# Fitting a nanobody to a helical face of a 2'-5' RNA ligase

An aromatic ring surrounded by charged side chains poses a double problem for a binder. Covering the ring takes nonpolar surface, yet any charged neighbor covered along with it loses water and needs a new partner. This was the situation on one helical face of the Caulobacter 2'-5' RNA ligase, approached here with a 120-residue nanobody. Every structure and binding outcome described here was computed, and none was measured.

Target sequence: MPDTLQLGLPGLESPTPTDRLMFLLYPDRRTAERIALEAARLKRASGLAGPLLQTGRLHITLHHLGDYAGLPNDIVSKGRFAGDAVEAGAFEVVFDRAASFANRSGNNPFTLQGGEGIQPLIAFQKALGEKMAGAALRPDRSFTPHITLLYDRQVMPEQAITPISWTVSRFALVQSKLGRTQHIVLREWDLG

Starting nanobody: EVQLVESGGGLVQPGGSLRLSCAASGFTFSSSNMAWFRQAPGKEREFVAESLPSGSTFYGASVVGRFTMSRDDSKNTVYLQMNSLRAEDTAVYYCAAGVRDSSGGGSIYWGQGTLVTVSS

Predicted starting complex, target first:
């Protein structure tokens, strides 16, 4: 049961959100550096103008728990409980292609994506979603695993890359300060 | 086996107080997140309060300032002191534990619940 009390009263405008709550995962440092190098190569090869995301900002979003004008305690506590309940071991992922998602705003994310190599990640996201539902949170109904490298006006078709793989061994509950380059890790879990 | 047993529910008038207890066994209590949730008839389960092993405590917006959660690690028990009760607090109250083992596995355990009825 999401807390919607900060959403508009009848006849009033809702406050502008300042915070986003997400479950996400970060590649380990070595893998993030490898992704950053590949992103730079792809940007040059494709003639993309958008700035590369900082290496420490590279991540995979698993679930979006909502945007808020300040995070309510209940959504954060439910997130901690959902994460605490996850019964999963570490797993391998492989990202083997790059492509843009077309965005109506023209600010298109250029991303790493996968095929068979991301199926364990899809299974993990579903398992986390089941624990979210048990904690009275609403999981994302759809999931296209990706790592955003940059935003650009161009939409790049799918292209193969030299595969990037690693073992996913942790995930996090993260507060993102909207309009700033700041992620705050609220809780992190190791996978067995 | 993990057990969570709530007690202390009952009928109370608006403005009254109740103290709920939840006795826990079968896991390492002192390292576990403990929480209270509630569910009113026809409603989804609502977060009430959470107590972390660190001593941090968090409350839902509808109860902050009126309810106080505490834990006693020596008795493996959490408490919910509910003051200034309102009709809207009528619900079954559930104790919950987030339990992680050393191998990275985890589970949420739930008690059977205790009914609190606030009625004039």
């Amino acid at each position: 049961m999401p807390d919607t009390l900060q959403l508009g009263l009848p006849g009033l405008e809702s406050p502008t959100p300042t915070d986003r709550l997400m479950f996400l995962l970060y590649p380990d440092r070595r893998t993030a550096e490898r992704i950053a190098l590949e992103a730079a190569r792809l940007k040059r090869a494709s003639g993309l103008a958008g700035p590369l995301l900082q290496t420490g900002r590279l991540h995979i979003t698993l679930h979006h728990l909502g945007d808020y004008a300040g995070l309510p305690n209940d959504i954060v506590s439910k997130g901690r409980f959902a994460g605490d309940a996850v019964e999963a071991g570490a797993f391998e992922v492989v990202f083997d292609r790059a492509a843009s998602f077309a965005n109506r705003s023209g600010n298109n994310p250029f991303t790493l994506q996968g095929g068979e190599g991301i199926q364990p990640l899809i299974a993990f996201q579903k398992a986390l979603g089941e624990k979210m539902a048990g904690a009275a949170l609403r999981p994302d109904r759809s999931f296209t695993p990706h790592i955003t490298l940059l935003y650009d006006r161009q939409v790049m078709p799918e292209q193969a890359i030299t595969p990037i793989s690693w073992t996913v061994s942790r995930f996090a509950l993260v507060q993102s300060k909207l309009g700033r380059t700041q992620h705050i890790v609220l809780r992190e879990w190791d996978l067995g | 086996e993990v057990q969570l047993v709530e007690s202390g529910g009952g009928l109370v008038q608006p403005g009254g107080s109740l103290r709920l207890s939840c006795a826990a066994s079968g896991f390492t209590f002192s390292s576990s997140n403990m929480a209270w949730f509630r569910q009113a008839p026809g409603k989804e389960r609502e977060f009430v309060a959470e107590s972390l092993p660190s001593g941090s405590t968090f409350y839902g917006a509808s109860v902050v300032g009126r309810f106080t959660m505490s834990r006693d690690d020596s008795k493996n028990t959490v408490y919910l002191q509910m003051n200034s009760l309102r009709a809207e607090d009528t619900a079954v109250y559930y104790c919950a534990a987030g339990v992680r083992d050393s191998s990275g596995g985890g589970s949420i355990y739930w008690g059977q619940g205790t009914l609190v009825t606030v009625s004039s």

Numbering runs sequentially along each chain, without an antibody numbering scheme. At the outset, the target's F81 was covered by the binder's N33 and A35 (CDR1), E50 (CDR2), and A96 and I108 (CDR3). E50 also formed a salt bridge with the target's R80, while CDR3 reached the target's D84, V86 and E87. Each variant was built on the running best, initially this design.

## E50R, F58L and S107L

The first variant was a far poorer predicted binder than the starting design. In CDR2, E50 had paired with the target's R80 and hydrogen-bonded to its S77, while F58 lay against N73 and R80. In CDR3, S107 had hydrogen-bonded to the target's E87. Arginine at 50 would confront R80 with a like charge, and the leucines would remove a ring and a hydroxyl. No reliable complex emerged, and the three effects could not be separated.

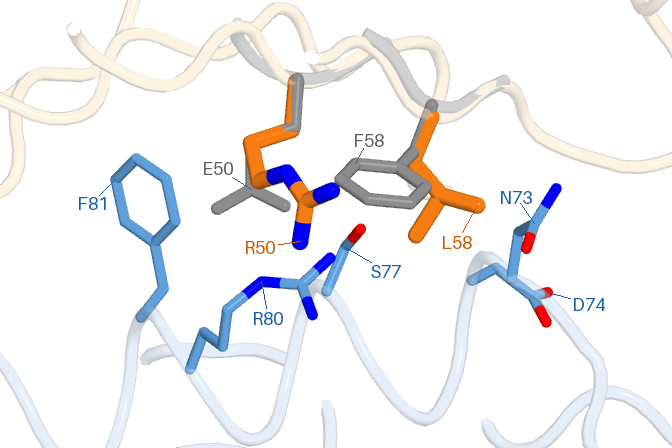
Binder edits E50R and F58L laid onto the earlier pose near target S77, R80 and F81, with old side chains gray, new ones orange and target residues blue. Throughout, dashed lines are the polar contacts of just the one model drawn; the text goes by what most predictions agree on, which may be fewer bonds.

## F58I

On its own, F58I left the nanobody much less likely to bind, by the model. The contacts of F58 with the target's N73 and R80 gave way to an uncertain placement. Isoleucine is also hydrophobic, so shape probably mattered: a branched chain lacks the flat face that a ring can offer an arginine.

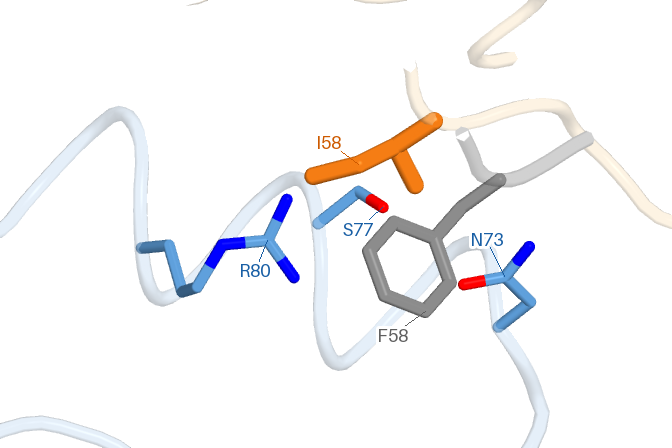
Binder edit F58I with target N73, S77 and R80.

## F29V, T57K and F58Y

Together, these edits outperformed the starting design in silico, and all three were carried into the new running best. Y58 kept the ring contacts with the target's N73 and R80. Neither position 29 in CDR1 nor 57 in CDR2 engaged the target consistently, before or after, and the binder's N33 lost its hydrogen bond to D84. The contacts did not explain the gain, and no single edit could be credited.

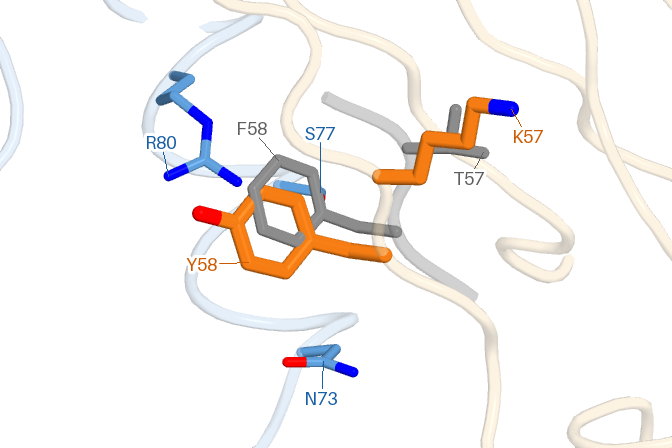
Binder edits F58Y and T57K with target N73, S77 and R80.

## E50N and S107L

This pair underperformed the running best by a wide margin in silico. Asparagine at 50 could not preserve the salt bridge to the target's R80, and leucine at 107 had no hydroxyl for E87. The model found no dependable pose. Because this variant shared S107L with the first, the importance of the E50 charge remained plausible but unproven.

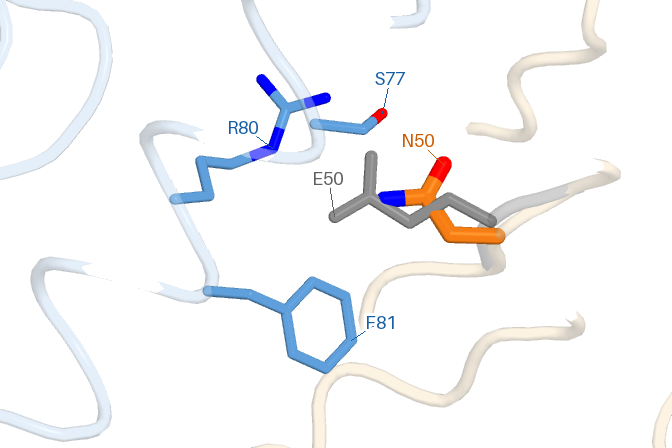
Binder edit E50N laid onto the earlier pose near target S77, R80 and F81.

## R100H and G106K

These CDR3 edits produced a much poorer predicted binder than the running best. R100 had hydrogen-bonded to the backbone of the target's D84, V86 and D190 and rested against W189, a reach that histidine would struggle to match. G106 had made a backbone-to-backbone hydrogen bond with V86, where a lysine side chain might intrude. Either edit could have accounted for the loss of a well-defined complex.

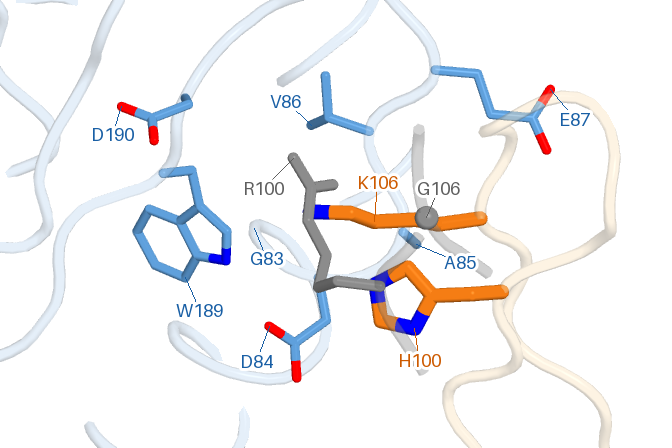
Binder edits G106K and R100H with target D84, V86, E87, W189 and D190.

## A35I, A96W and G98M

With three small residues enlarged, the nanobody was far less likely than the running best to bind, by the model. A35 had sat against the target's F81, A96 had grazed that ring, and G98 had lightly brushed F81 and D84. No trustworthy pose remained. The combined bulk may have filled the space that F81 needed, although this did not show that each position had to stay small.

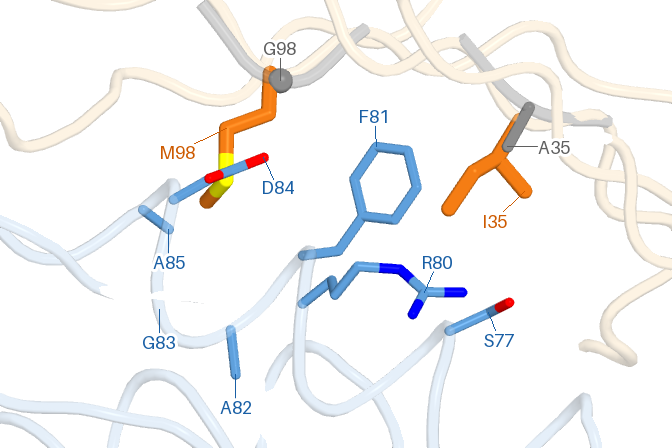
Binder edits G98M and A35I laid onto the earlier pose near target R80, F81, D84 and A85.

## G105R

The single edit G105R fell far short of the running best in silico. This CDR3 glycine had only skimmed the target's V86, so the contacts did not explain why the variant could not be placed reliably. A change in the conformations available to this particular loop sequence was one possibility.

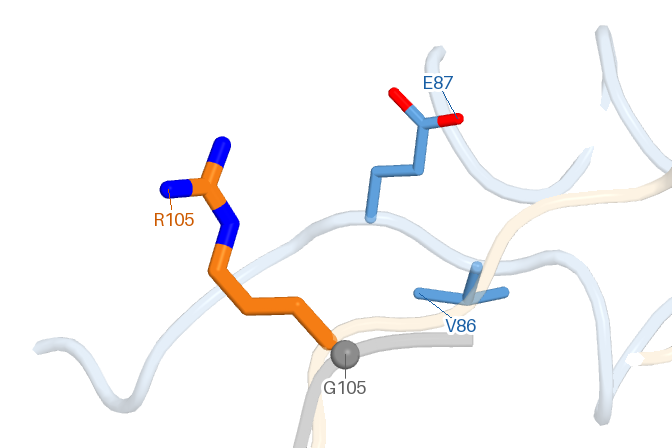
Binder edit G105R with target V86 and E87.

## N33D

N33D made a far poorer predicted binder than the running best. The CDR1 asparagine had lain against the target's F81, near D84. Aspartate has almost the same shape but would bring a negative charge to a partly covered spot beside another carboxylate. Repulsion and the cost of shedding water were likely reasons why no convincing complex formed.

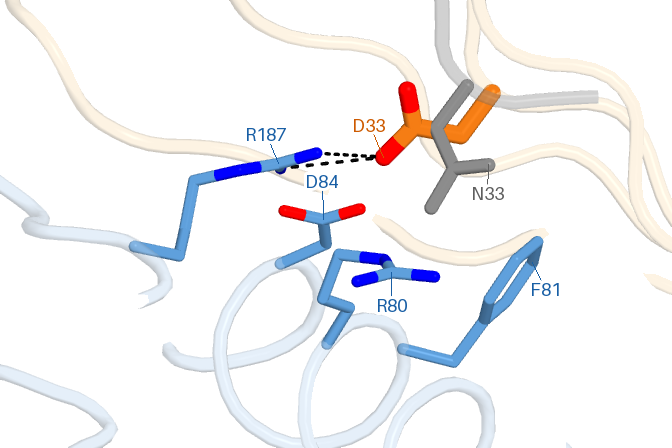
Binder edit N33D with target R80, F81, D84 and R187.

## G106R

By the model, G106R was much less likely to bind than the running best. The glycine's backbone hydrogen bond to the target's V86 had brought the chains close together, and with arginine there the pose became uncertain. As with lysine earlier, a long side chain may have been incompatible with that approach, despite the acidic target residues nearby.

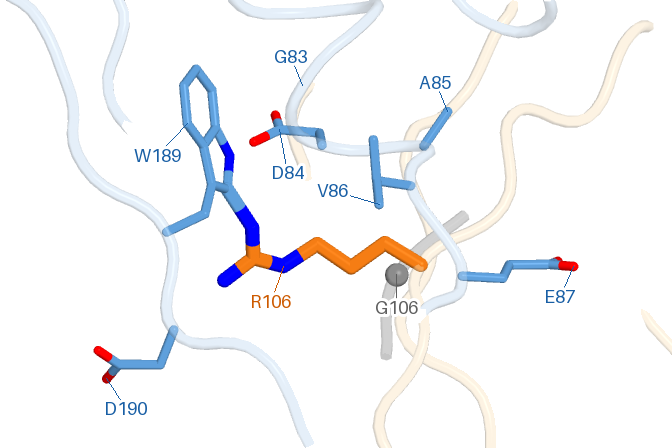
Binder edit G106R with target D84, V86, E87 and D190.

## Y58N and I108D

The variant bearing Y58N and I108D heavily underperformed the running best in silico. Y58 had covered the target's N73 and R80, and I108 had supplied a nonpolar surface for F81 and A85. Both became small polar residues, one of them charged. The model could no longer settle on a pose, consistent with the loss of either patch.

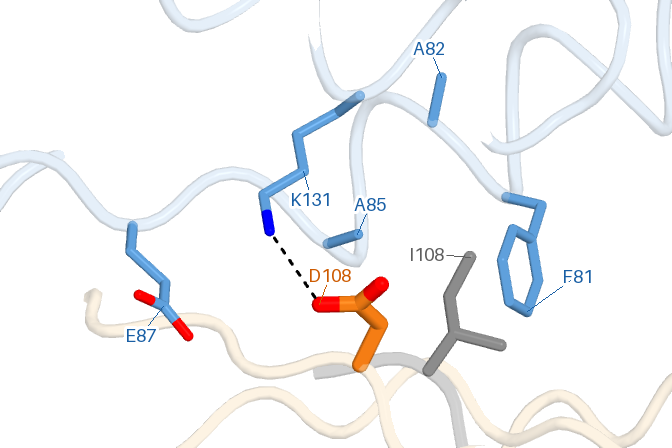
Binder edit I108D with target F81, A85, E87 and K131.

## G104I and G105R

This CDR3 pair gave a far better predicted binder and became the running best. G104 had made only glancing contacts, whereas I104 lay against the target's A88 and G89 and formed a backbone-to-backbone hydrogen bond with A88. R105, like the glycine before it, merely skimmed V86.

Elsewhere, the binder's A96 closed onto F81, S103 met D190, and R100 traded a hydrogen bond to the D190 backbone for one to G83. E50 lost contact with F81, and S107 lost a backbone bond to D84. Since G105R alone had fared badly on the same background, G104I made the difference, perhaps by anchoring the loop. Whether it needed R105 was untested.

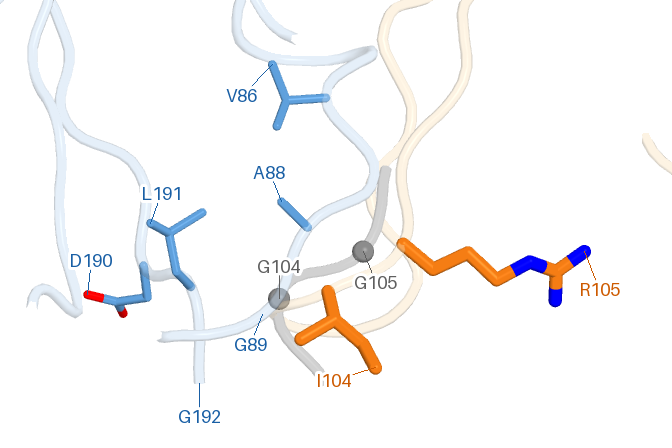
Binder edits G104I and G105R with target V86, A88, G89 and D190.

## G98I

G98I outperformed the running best in silico and was carried forward. Where the CDR3 glycine had hardly reached the target, isoleucine pressed against F81, D84 and A85, probably filling a gap beside the ring. The pose shifted as well. The binder's framework F37 reached F81, and R45 formed a hydrogen bond to K78 through backbone. N33 left F81 and regained its bond to D84, while F47 lost its packing against N73 and D74.

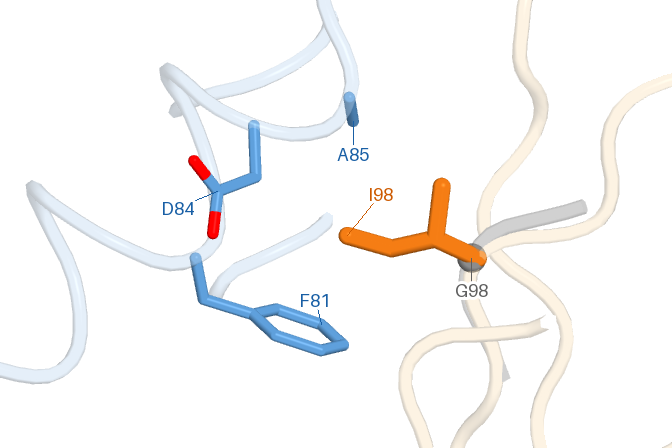
Binder edit G98I with target F81, D84 and A85, the old binder laid onto the new pose.

## R100P and I108T

These edits yielded a much poorer predicted binder than the running best, in a different pose. R100 had been hydrogen-bonding to the target's D84 backbone and forming a salt bridge with E87, whereas proline made no lasting contact. I108 had spanned F81, A85, K131 and G134. The smaller threonine touched F81 and hydrogen-bonded to D84, which apparently did not repay the combined losses.

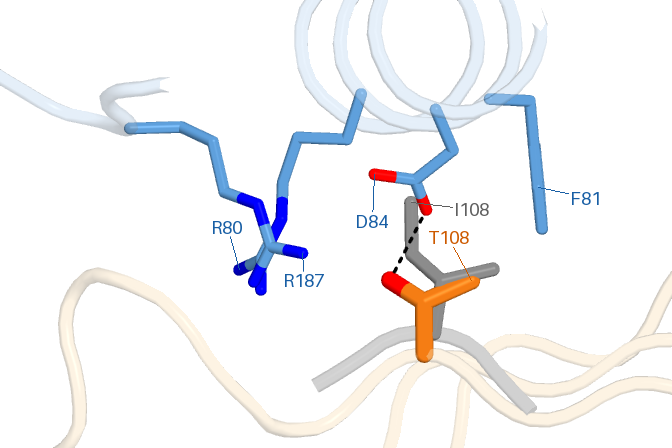
Binder edit I108T with target R80, F81, D84 and R187, the old binder laid onto the new pose.

## I98P, R105Y and G106A

Against the running best, this CDR3 variant was far less likely to bind, by the model. P98 met the same target residues as I98, and position 105 remained marginal. A106, however, lost the glycine's backbone hydrogen bonds to the target's E87 and K131. The binder's R45 and F47 also lost backbone bonds to K78 and D74, although F47 now leaned on D74, and E50 drew away from F81. Altered loop geometry was a plausible cause, but no edit was isolated.

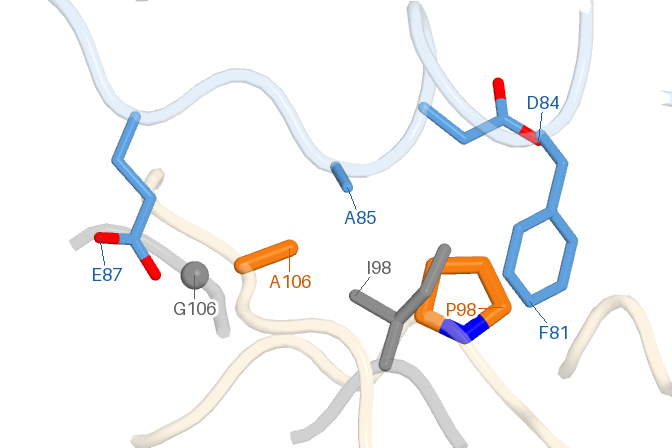
Binder edits I98P and G106A with target F81, D84, A85 and E87.

## N33Y

N33Y underperformed the running best severely in silico. The asparagine had been hydrogen-bonding to the target's D84. Tyrosine can donate such a bond too, but from the far end of a large ring, and the variant had no clear placement. Together with N33D, this suggested a need for a compact, neutral donor.

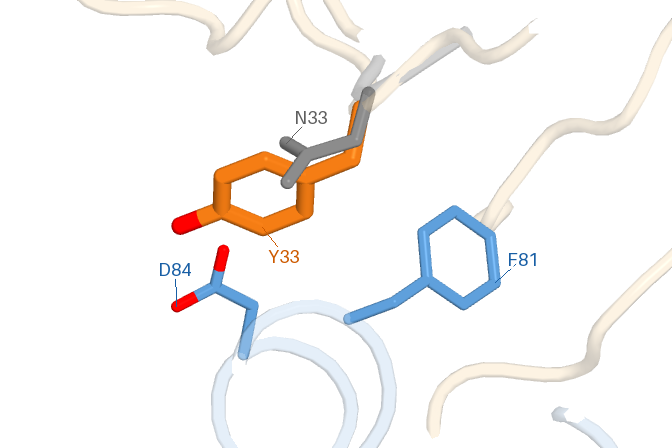
Binder edit N33Y with target F81 and D84.

## R105Y and S107D

The result of R105Y with S107D was a far poorer predicted binder than the running best. D107 gained a salt bridge to the target's K131, which serine had only brushed. Meanwhile, Y105 lost the arginine's faint contact with E87, and the binder's A96 parted from F81. An exposed salt bridge often contributes little, and the more negative loop may have suited the acidic E87 less well, though the cause remained unresolved.

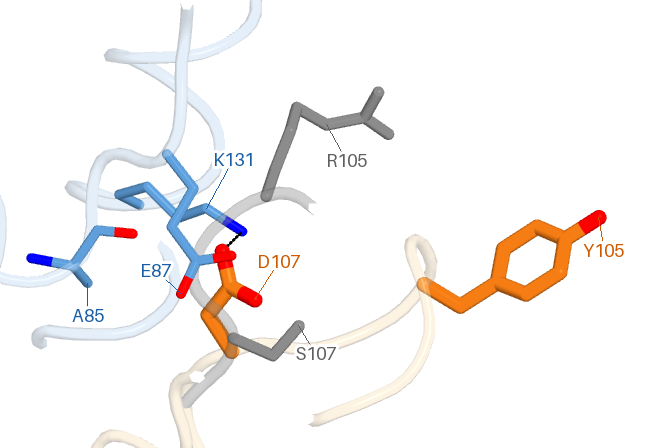
Binder edits S107D and R105Y with target A85, E87 and K131.

## I108N

Alone, I108N made the nanobody much less likely to bind than the running best, by the model. Isoleucine had bridged two target helices, touching F81 and A85 on one and K131 and G134 on the other. With asparagine, no credible pose was found. A polar amide probably suited this largely nonpolar patch poorly, in keeping with the variants carrying aspartate or threonine here.

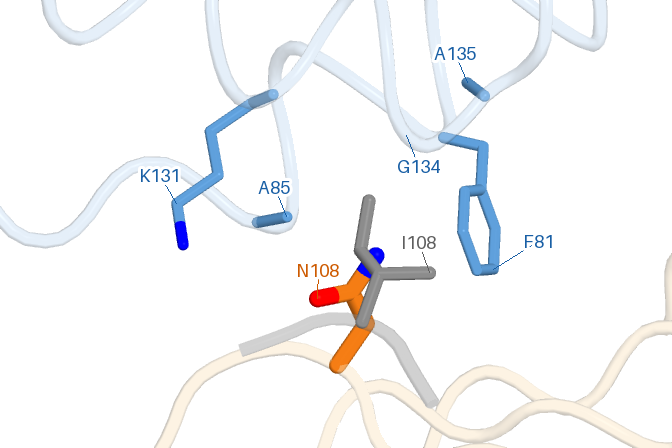
Binder edit I108N with target F81, A85, K131 and G134.

## The best design and what the target wants

The best design carried F29V, T57K, F58Y, G98I, G104I and G105R. It was a far better predicted binder than the start, with a confidently modelled interface.

Final nanobody: EVQLVESGGGLVQPGGSLRLSCAASGFTVSSSNMAWFRQAPGKEREFVAESLPSGSKYYGASVVGRFTMSRDDSKNTVYLQMNSLRAEDTAVYYCAAIVRDSSIRGSIYWGQGTLVTVSS

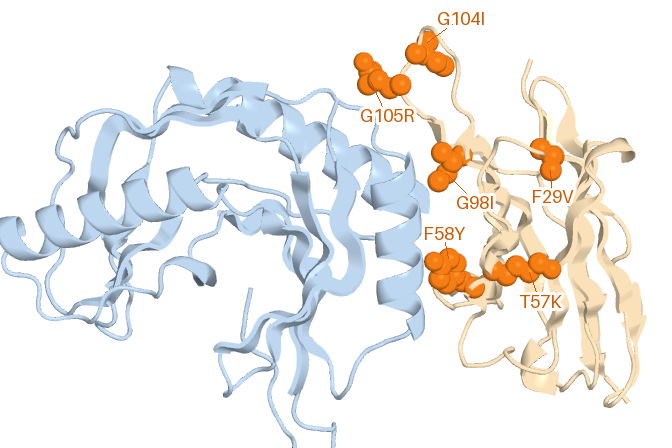
The whole final complex, with the target pale blue, the binder pale orange and side chains that differ from the start as orange spheres.

The predictions favored a closely fitted, mostly nonpolar enclosure for the target's F81, with isoleucines at binder positions 98 and 108 alongside A35, F37 and A96. Around it, they favored an aromatic ring at 58 against the target's R80, a small neutral donor at 33 for D84, and glycine at 106 for backbone bonds to E87 and K131. The binder's E50 and R100 supplied opposite charges to R80 and E87, though neither was edited alone, and E50 also lay close to the like-charged D84. Isoleucine at 104 helped alongside R105, but its target contacts did not persist in the final pose.

The predictions argued against polar residues at 108, nonaromatic ones at 58, an acid or a large ring at 33, any tested side chain at 106, and enlarging 35, 96 and 98 all at once.